Designing a minibinder against an IS4 family transposase

The target is an IS4 family transposase from Pseudomonadota, or possibly one domain of it.

Target sequence: MLKEGCRVEQLQLADTERLQTALALYMVIAWRINRLMRLGRTLPDLPADLVFEPDEWRAAFILNKKPIPRQVPPFNTVLRLIAQRGGFLARKHDGEPGAKTIWLGLQEIAVFVEGARYARYARYARQLN

Starting binder, 74 residues: DKFDEEQGEEMAEIMEMLIEFAEENGFSPKIIDVLRKAKELQEDKSLTLEEYDRGFDKLMDEFFRLMKEAREEQ

Predicted structure:
Amino acid sequence: MLKEGCRVEQLQLADTERLQTALALYMVIAWRINRLMRLGRTLPDLPADLVFEPDEWRAAFILNKKPIPRQVPPFNTVLRLIAQRGGFLARKHDGEPGAKTIWLGLQEIAVFVEGARYARYARYARQLN
Amino acid sequence: DKFDEEQGEEMAEIMEMLIEFAEENGFSPKIIDVLRKAKELQEDKSLTLEEYDRGFDKLMDEFFRLMKEAREEQ
């Protein structure tokens, strides 16, 4: 009786905290996506490392099965690769990626980067630069 | 600019999804009002990047303040 009551209350609190955390995360992601889209429109040639962490922009190349460049690539090159993970087709008439493809692409990048950090690949990925 | 118009519409759709998520999960009307203001900010095509960042920073500050108040009342 007491054991079940405590577990139910803990589960309810954890669900509330997870929902609040999820909403906060989605707000930050939405903010980042709009910034990325506005930046890509105005300054597409910025070096990618001014906008993305090294693990992020390298992951964009790895997940698209492209060799990681030796020089820091342009920001817009990385943004388009991220969006391709979210379904951006990158055809010649598709223009720049939209918010939905960037959103989905950023989620795949984040999963990949966290996986590489937990596995021994995090050290290995840094040495490949 | 057609790209600017499409960008605003896609961001508005994302914000509407977040508003629906918050409504379905019982978030307070004050939090939902912040999300609606954020949607308006996302839709405002006249903003520079700096104006957008400042506006969103203010809304995120209010959002976190409201979340903290909600936790303290529990």

The site was mostly helical. It ran from target L19 and Q20 along a hydrophobic stretch including L23, Y26, M27 and W31 to the polar N34, R38 and R41, with G98, A99, K100 and W103 alongside. Names like these always denote target residues here, while binder residues are given by position.

Each candidate was made from the best design so far, called the template, and compared with it. All structures and effects on binding were computed rather than measured, and they may be mistaken.

1. The first candidate changed A to M at position 22, L to E at position 47 and F to Y at position 63. The alanine had grazed L23, the loop leucine's backbone had hydrogen-bonded to R38, and the phenylalanine had rested on L23, A24 and M27. This was a poorer predicted binder, so the starting design remained the template. No reliable pose emerged, although burying a tyrosine hydroxyl among nonpolar residues was one plausible cost.

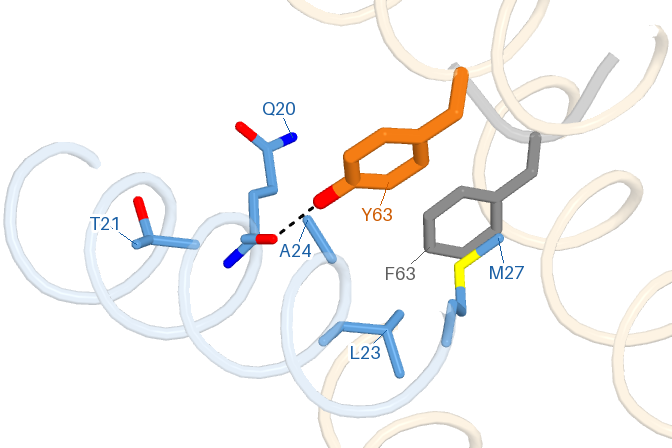
F to Y at position 63, old side chain gray and new orange, with target residues including L23, A24 and M27 in blue. Here and below, any dashes link polar atoms that lie close in one sampled model; the text follows the consensus of the predictions, so the two can differ.

2. In helix 3, the mutations were L to T at position 49, which had touched R35 and L39, and E to D at position 50, which had no stable partner. The pair gave a far better predicted binder, which became the template. The threonine lay against R38, while the aspartate stayed free. Position 53 gained a salt bridge to R38 and position 52 a hydrogen bond to N34, which position 42 released. The benefit may have come from reseating the helix against these polar residues.

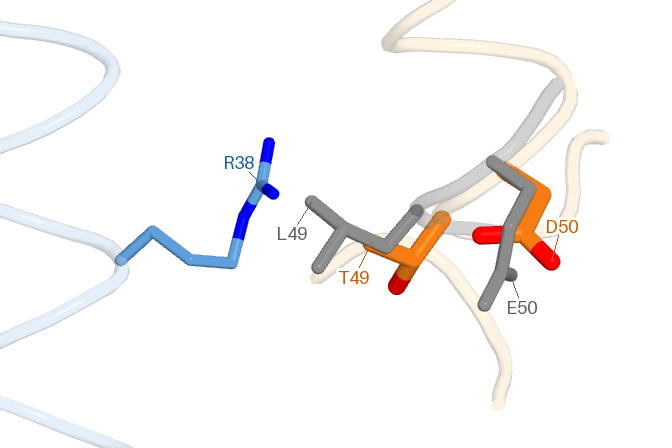
L to T at position 49 and E to D at position 50 near target R38, with the old binder laid onto the new pose.

3. Next came D to Q at position 4, E to D at position 10 and D to S at position 53. Position 4 had brushed R41, position 10 had touched G98 and hydrogen-bonded to the A99 backbone, and position 53 had formed salt bridges with R35 and R38. The candidate was a poorer predicted binder. Positions 4 and 10 now held nothing, and the serine only skimmed R38. Aspartate was probably too short to reach the backbone, and serine offered the arginines no charge.

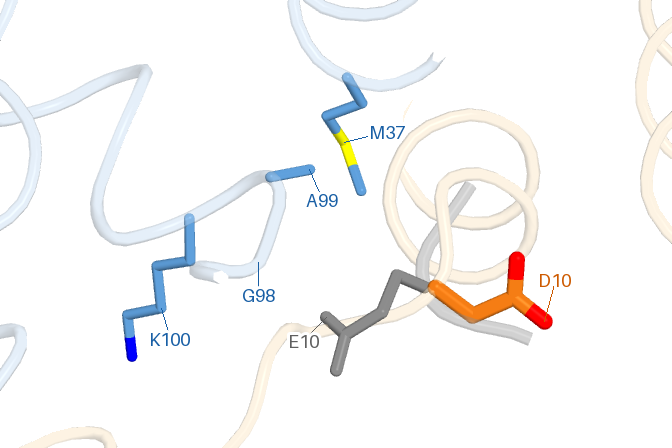
E to D at position 10, with target G98, A99 and K100.

4. This candidate paired E to A at position 5, a loop residue without steady contacts, with D to F at position 53, the partner of R35 and R38. A poorer predicted binder resulted. The ring lay against N34 and R38, but the salt bridges were gone, as was a hydrogen bond from position 7 to N34. The new packing apparently did not repay those losses.

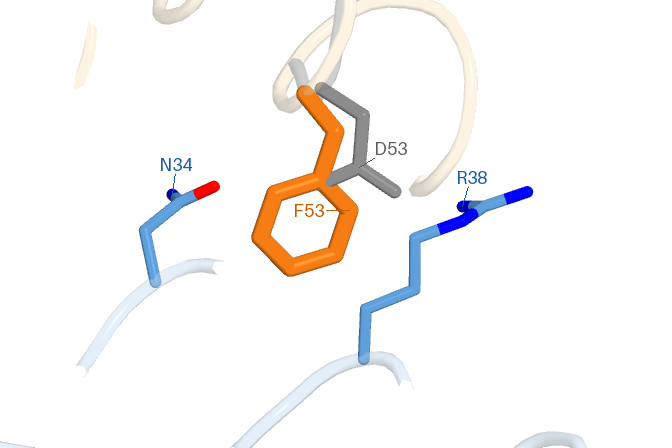
D to F at position 53 beside target N34 and R38, with the old binder laid onto the new pose.

5. The mutations were D to P at position 4, L to H at position 18 and F to V at position 63. The aspartate had grazed R41, the helix 1 leucine had touched Y26 and M27, and the phenylalanine had covered L23, A24 and M27. The result was a far poorer predicted binder. It could not be placed with confidence, but a polar histidine and a small valine may both have suited the hydrophobic stretch badly.

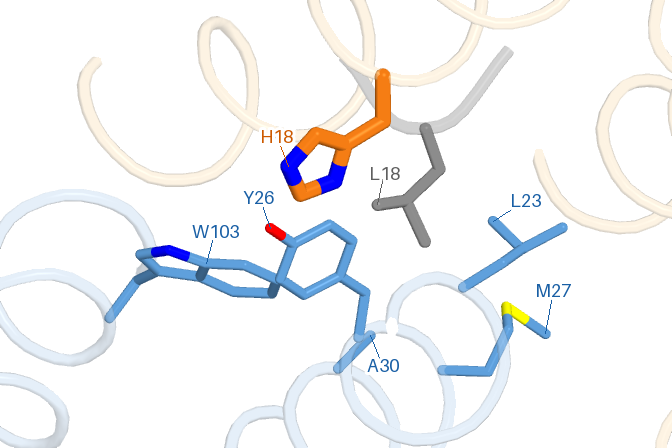
L to H at position 18 near target L23, Y26 and M27, with the candidate laid onto the template's pose.

6. Four mutations came together: D to N at position 4, F to D at position 21, A to L at position 22 and M to A at position 67. The phenylalanine had covered L19, L23 and Y26, and the methionine Q20 and L23, while positions 4 and 22 had brushed R41 and L23 respectively. This too was a far poorer predicted binder. No dependable pose was found, though putting a charge against hydrophobic residues was a likely penalty.

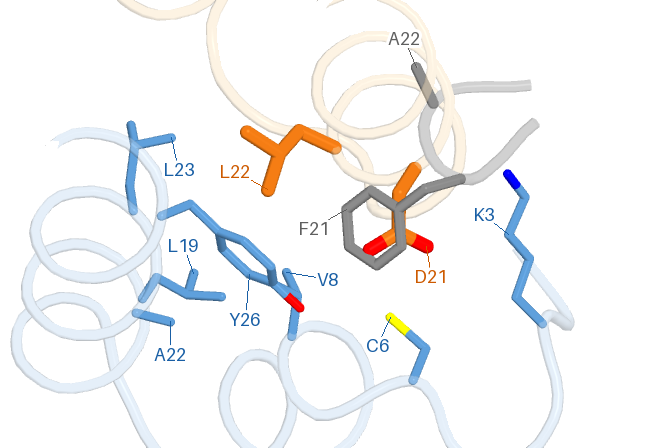
F to D at position 21 and A to L at position 22, with target L19, L23 and Y26.

7. Helix 3 received D to F at position 53, R to D at position 54 and M to V at position 60. Position 53 had paired with R35 and R38, position 54 had been unengaged, and position 60 had touched M27 and W31. The candidate was a better predicted binder and became the template. The phenylalanine met N34, M37 and R38, the new aspartate formed a salt bridge with R38, and the valine kept the methionine's partners. Comparison with candidate 4 suggested that the ring was useful when a neighbor supplied the missing negative charge, though no candidate isolated this.

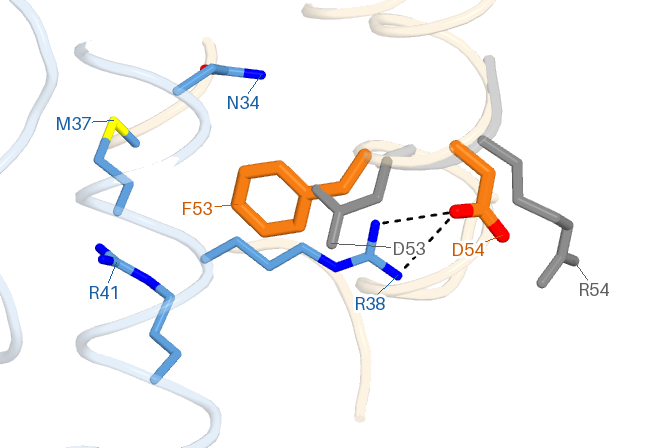
D to F at position 53 and R to D at position 54 near target N34, M37 and R38, with the old binder laid onto the new pose.

8. This candidate carried Q to P at position 7, M to L at position 15, Q to N at position 42 and V to M at position 60. Position 7 had touched M37 and hydrogen-bonded to R41, position 15 had skimmed M27 and A30, position 42 had been free, and position 60 had met M27 and W31. It was a better predicted binder and took over as template. The proline sat against G98 and the leucine against M27, while positions 42 and 60 changed no partners. Position 35 also reached M27 and position 64 reached W31, so snugger hydrophobic packing may explain the gain.

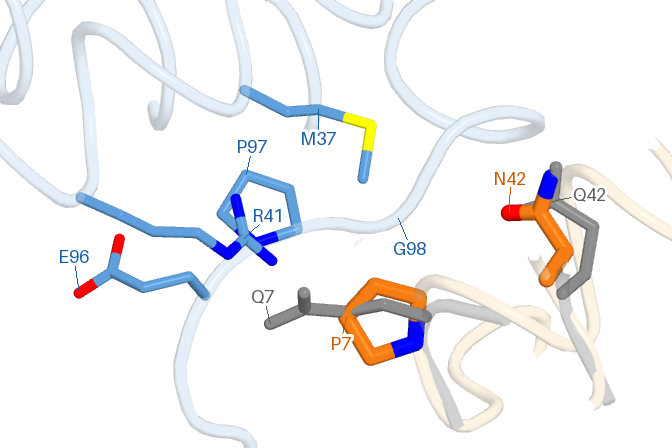
Q to P at position 7 and Q to N at position 42, with target M37, R41 and G98.

9. The next mutations were D to F at position 4, E to W at position 10 and L to I at position 15. Position 4 had been free, the glutamate had hydrogen-bonded to the backbone of A99 and K100, and the leucine had touched M27. They made a poorer predicted binder. The binder shifted, with tryptophan against A30, I33, N34 and A99, isoleucine scarcely reaching M27, and position 4 still free. Losing the backbone bonds, and the salt bridge from position 13 to K100, probably outweighed the added packing.

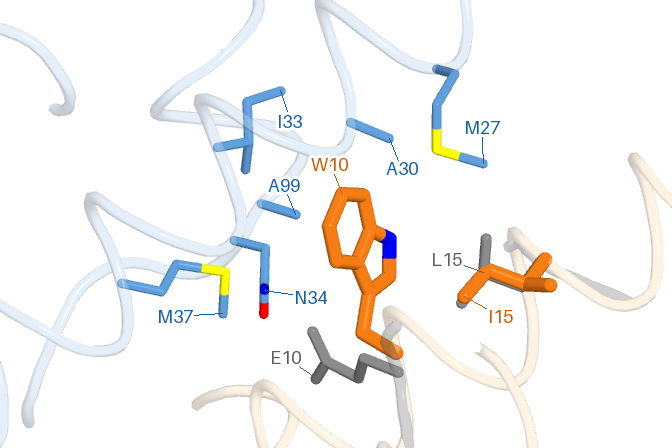
E to W at position 10 and L to I at position 15 near target M27, I33 and A99, with the old binder laid onto the new pose.

10. D to M at position 4, which lacked a partner, accompanied D to V at position 57, which had a hydrogen bond to W31 and a salt bridge to R38. The outcome was a far poorer predicted binder. The methionine only brushed R38 and T42. The valine touched W31 but could make neither polar bond, the likeliest cause, and position 10 also let go of K100.

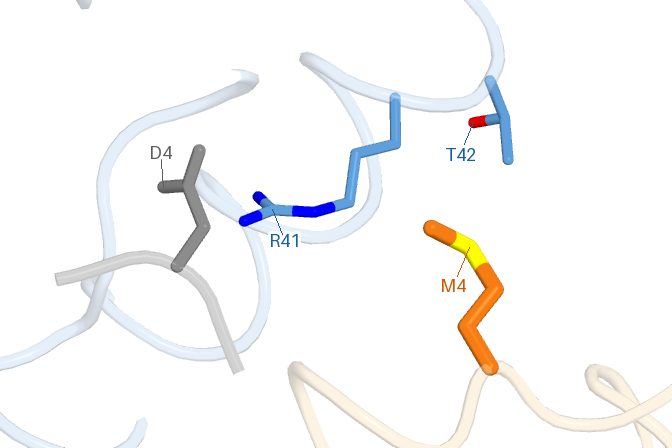
D to M at position 4 near target R41 and T42, with the old binder laid onto the new pose.

11. This candidate changed F to Y at position 27, D to E at position 50 and F to S at position 63. The first had lain on L19, Q20 and L23, the second had paired with R38, and the third had covered L23 and M27. It was a poorer predicted binder. The tyrosine hydrogen-bonded to the L19 backbone, but the glutamate hardly reached R38 and the serine hardly reached M27. Either loss could have been responsible.

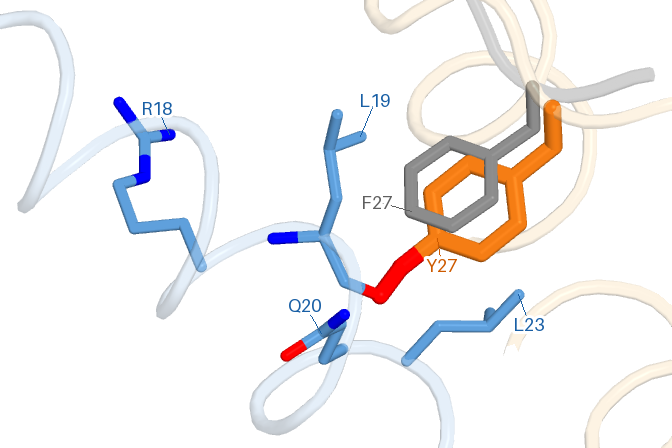
F to Y at position 27, with target L19, Q20 and L23.

12. The mutations were N to F at position 25, F to Y at position 27 and D to W at position 61. The asparagine had touched L19, the loop phenylalanine had met L19, Q20 and L23, and the aspartate had grazed W31. As a predicted binder, the candidate was about level with the template, which was retained. The new rings at positions 25 and 61 rested on L19 and W31 respectively, and the tyrosine hydrogen-bonded to the backbone of L19 and Q20. The contacts did not explain the lack of gain.

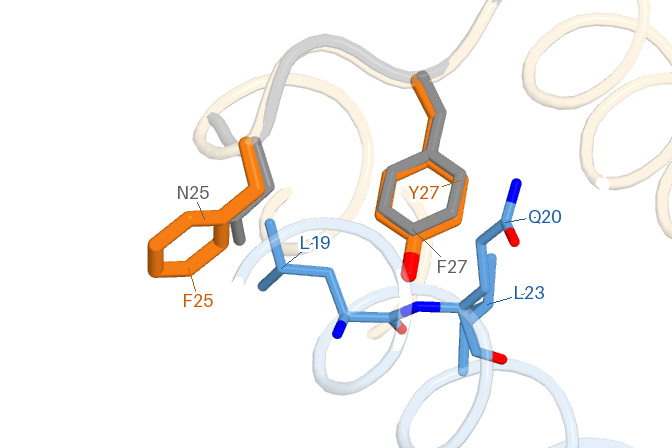
F to Y at position 27 and N to F at position 25, with target L19, Q20 and L23.

13. Next were D to A at position 4, F to N at position 64 and A to S at position 70. The phenylalanine had spanned A24, M27, V28 and W31, whereas position 4 had been free and position 70 had skimmed Q20. This gave a poorer predicted binder. The asparagine made no lasting contact and the other two positions behaved as before, pointing to the missing ring as the probable cause.

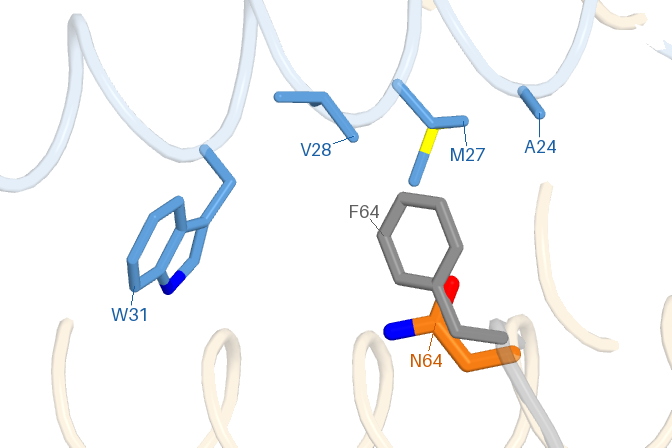
F to N at position 64, with target A24, M27, V28 and W31.

14. L to I at position 18, which had touched L23, Y26 and M27, was combined with R to K at position 36, which had no partner. The candidate was a comparable predicted binder and was not adopted. The isoleucine kept Y26 and M27, the lysine stayed free, and position 21 gained A22 and Y26, perhaps offsetting the lost L23 contact.

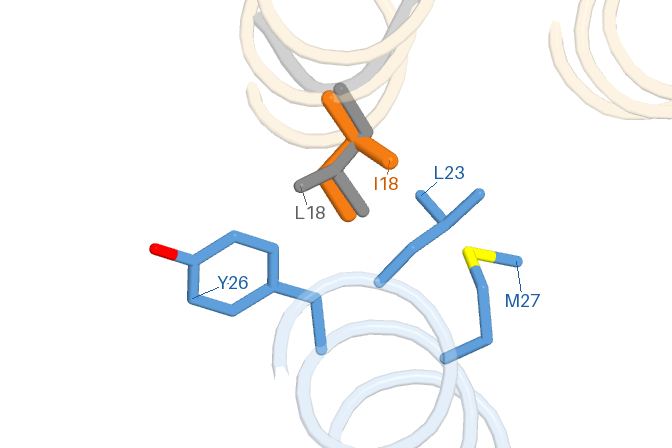
L to I at position 18, with target L23, Y26 and M27.

15. This candidate joined E to A at position 5, which lacked contacts, to L to I at position 35, which had reached M27 from helix 2. It was about as good a predicted binder, and the template stood. The alanine stayed free, and the isoleucine met L23 as position 18 left it, apparently an even hydrophobic trade.

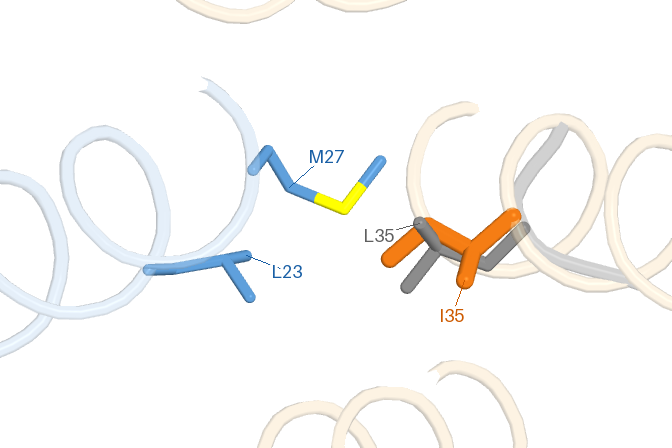
L to I at position 35, with target L23 and M27.

16. The mutations were D to N at position 4, M to F at position 11, F to N at position 56 and F to I at position 64. Position 4 had been free, position 11 had touched A30 and A99, position 56 had met W31 and N34, and position 64 had covered A24, M27, V28 and W31. A far poorer predicted binder emerged. In a shifted pose, the new phenylalanine met A30, W31 and N34, both asparagines merely grazed the target, and the isoleucine held nothing. Removing two rings from W31 probably hurt, as did the loss of K100 by positions 10 and 13, on the same inference.

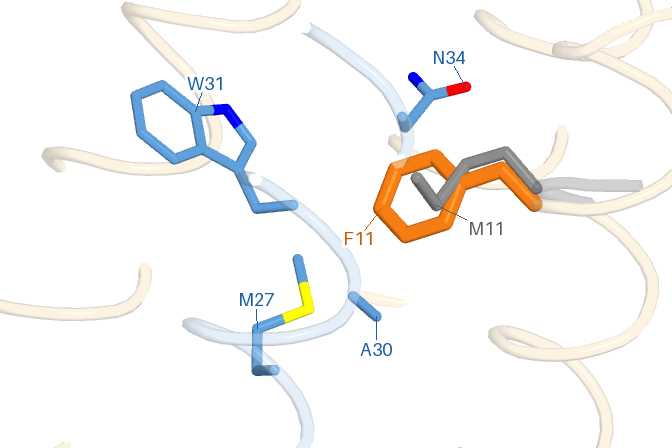
M to F at position 11 near target A30, W31 and N34, with the old binder laid onto the new pose.

17. This candidate carried E to T at position 10, L to F at position 18 and F to W at position 63. The glutamate had held the backbone of A99 and K100, and both other residues had touched L23 and M27, the leucine also meeting Y26. It was a far poorer predicted binder. Position 18 added A30 and W103 and position 63 added A24, but the threonine found no partner and position 13 lost its K100 salt bridge. The missing polar anchor, possibly with crowding by the larger rings, was the likely cost.

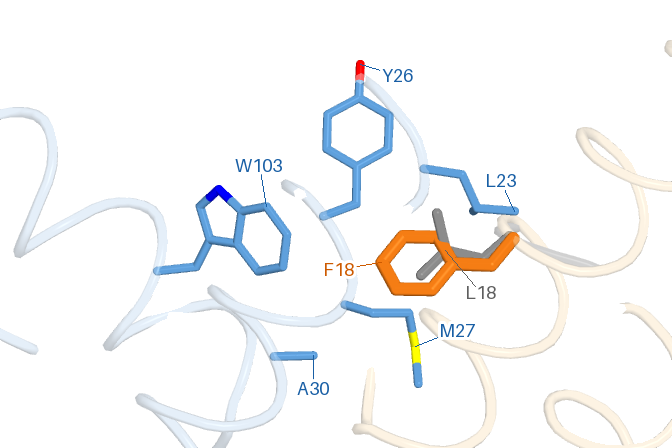
L to F at position 18, with target Y26, M27, A30 and W103.

18. L to I at position 18, which had rested on L23, Y26 and M27, came with T to S at position 49, which had brushed T42. The candidate was much the same as a predicted binder, and the template was kept. The isoleucine again gave up L23 as position 21 gained A22 and Y26, and the serine hydrogen-bonded to R41. These small changes seemed to balance.

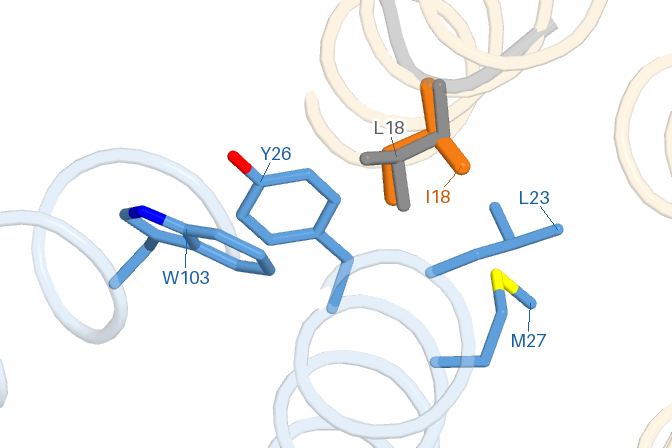
L to I at position 18, with target L23, Y26, M27 and W103.

The best design was candidate 8, a far better predicted binder than the start, with a confidently modelled interface. It accumulated the mutations of candidates 2, 7 and 8, with position 60 back at its original methionine.

Final sequence: DKFDEEPGEEMAEILEMLIEFAEENGFSPKIIDVLRKAKELNEDKSLTTDEYFDGFDKLMDEFFRLMKEAREEQ

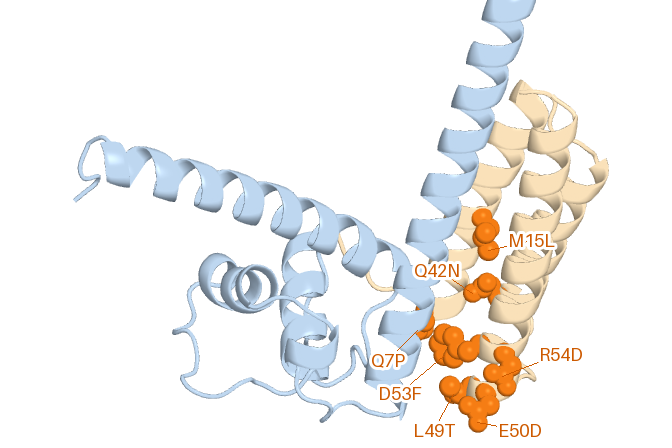
The final complex, with the target pale blue, the binder pale orange and side chains that differ from the start as orange spheres.

The predictions favored a binder that covered the target from L19 to W31 with hydrophobic side chains: phenylalanine at positions 21, 27, 56, 63 and 64, leucine at 15, 18 and 35, and methionine at 11, 60 and 67. Isoleucine was tolerated at 18 and 35. They also favored two polar anchors. Glutamates at positions 10 and 13 held the backbone of A99 and K100 and the charge of K100, respectively. Aspartates at 50, 54 and 57 surrounded R38 beside the phenylalanine at 53, with position 57 also hydrogen-bonding to W31.

Because mutations came in groups, these individual roles remained inferences. On that basis, the predictions argued against small or polar replacements for the rings at 21, 56, 63 and 64, against replacing the glutamate at 10, and against removing an acidic partner of R38 without supplying another. Added bulk did not appear to make up for a lost anchor.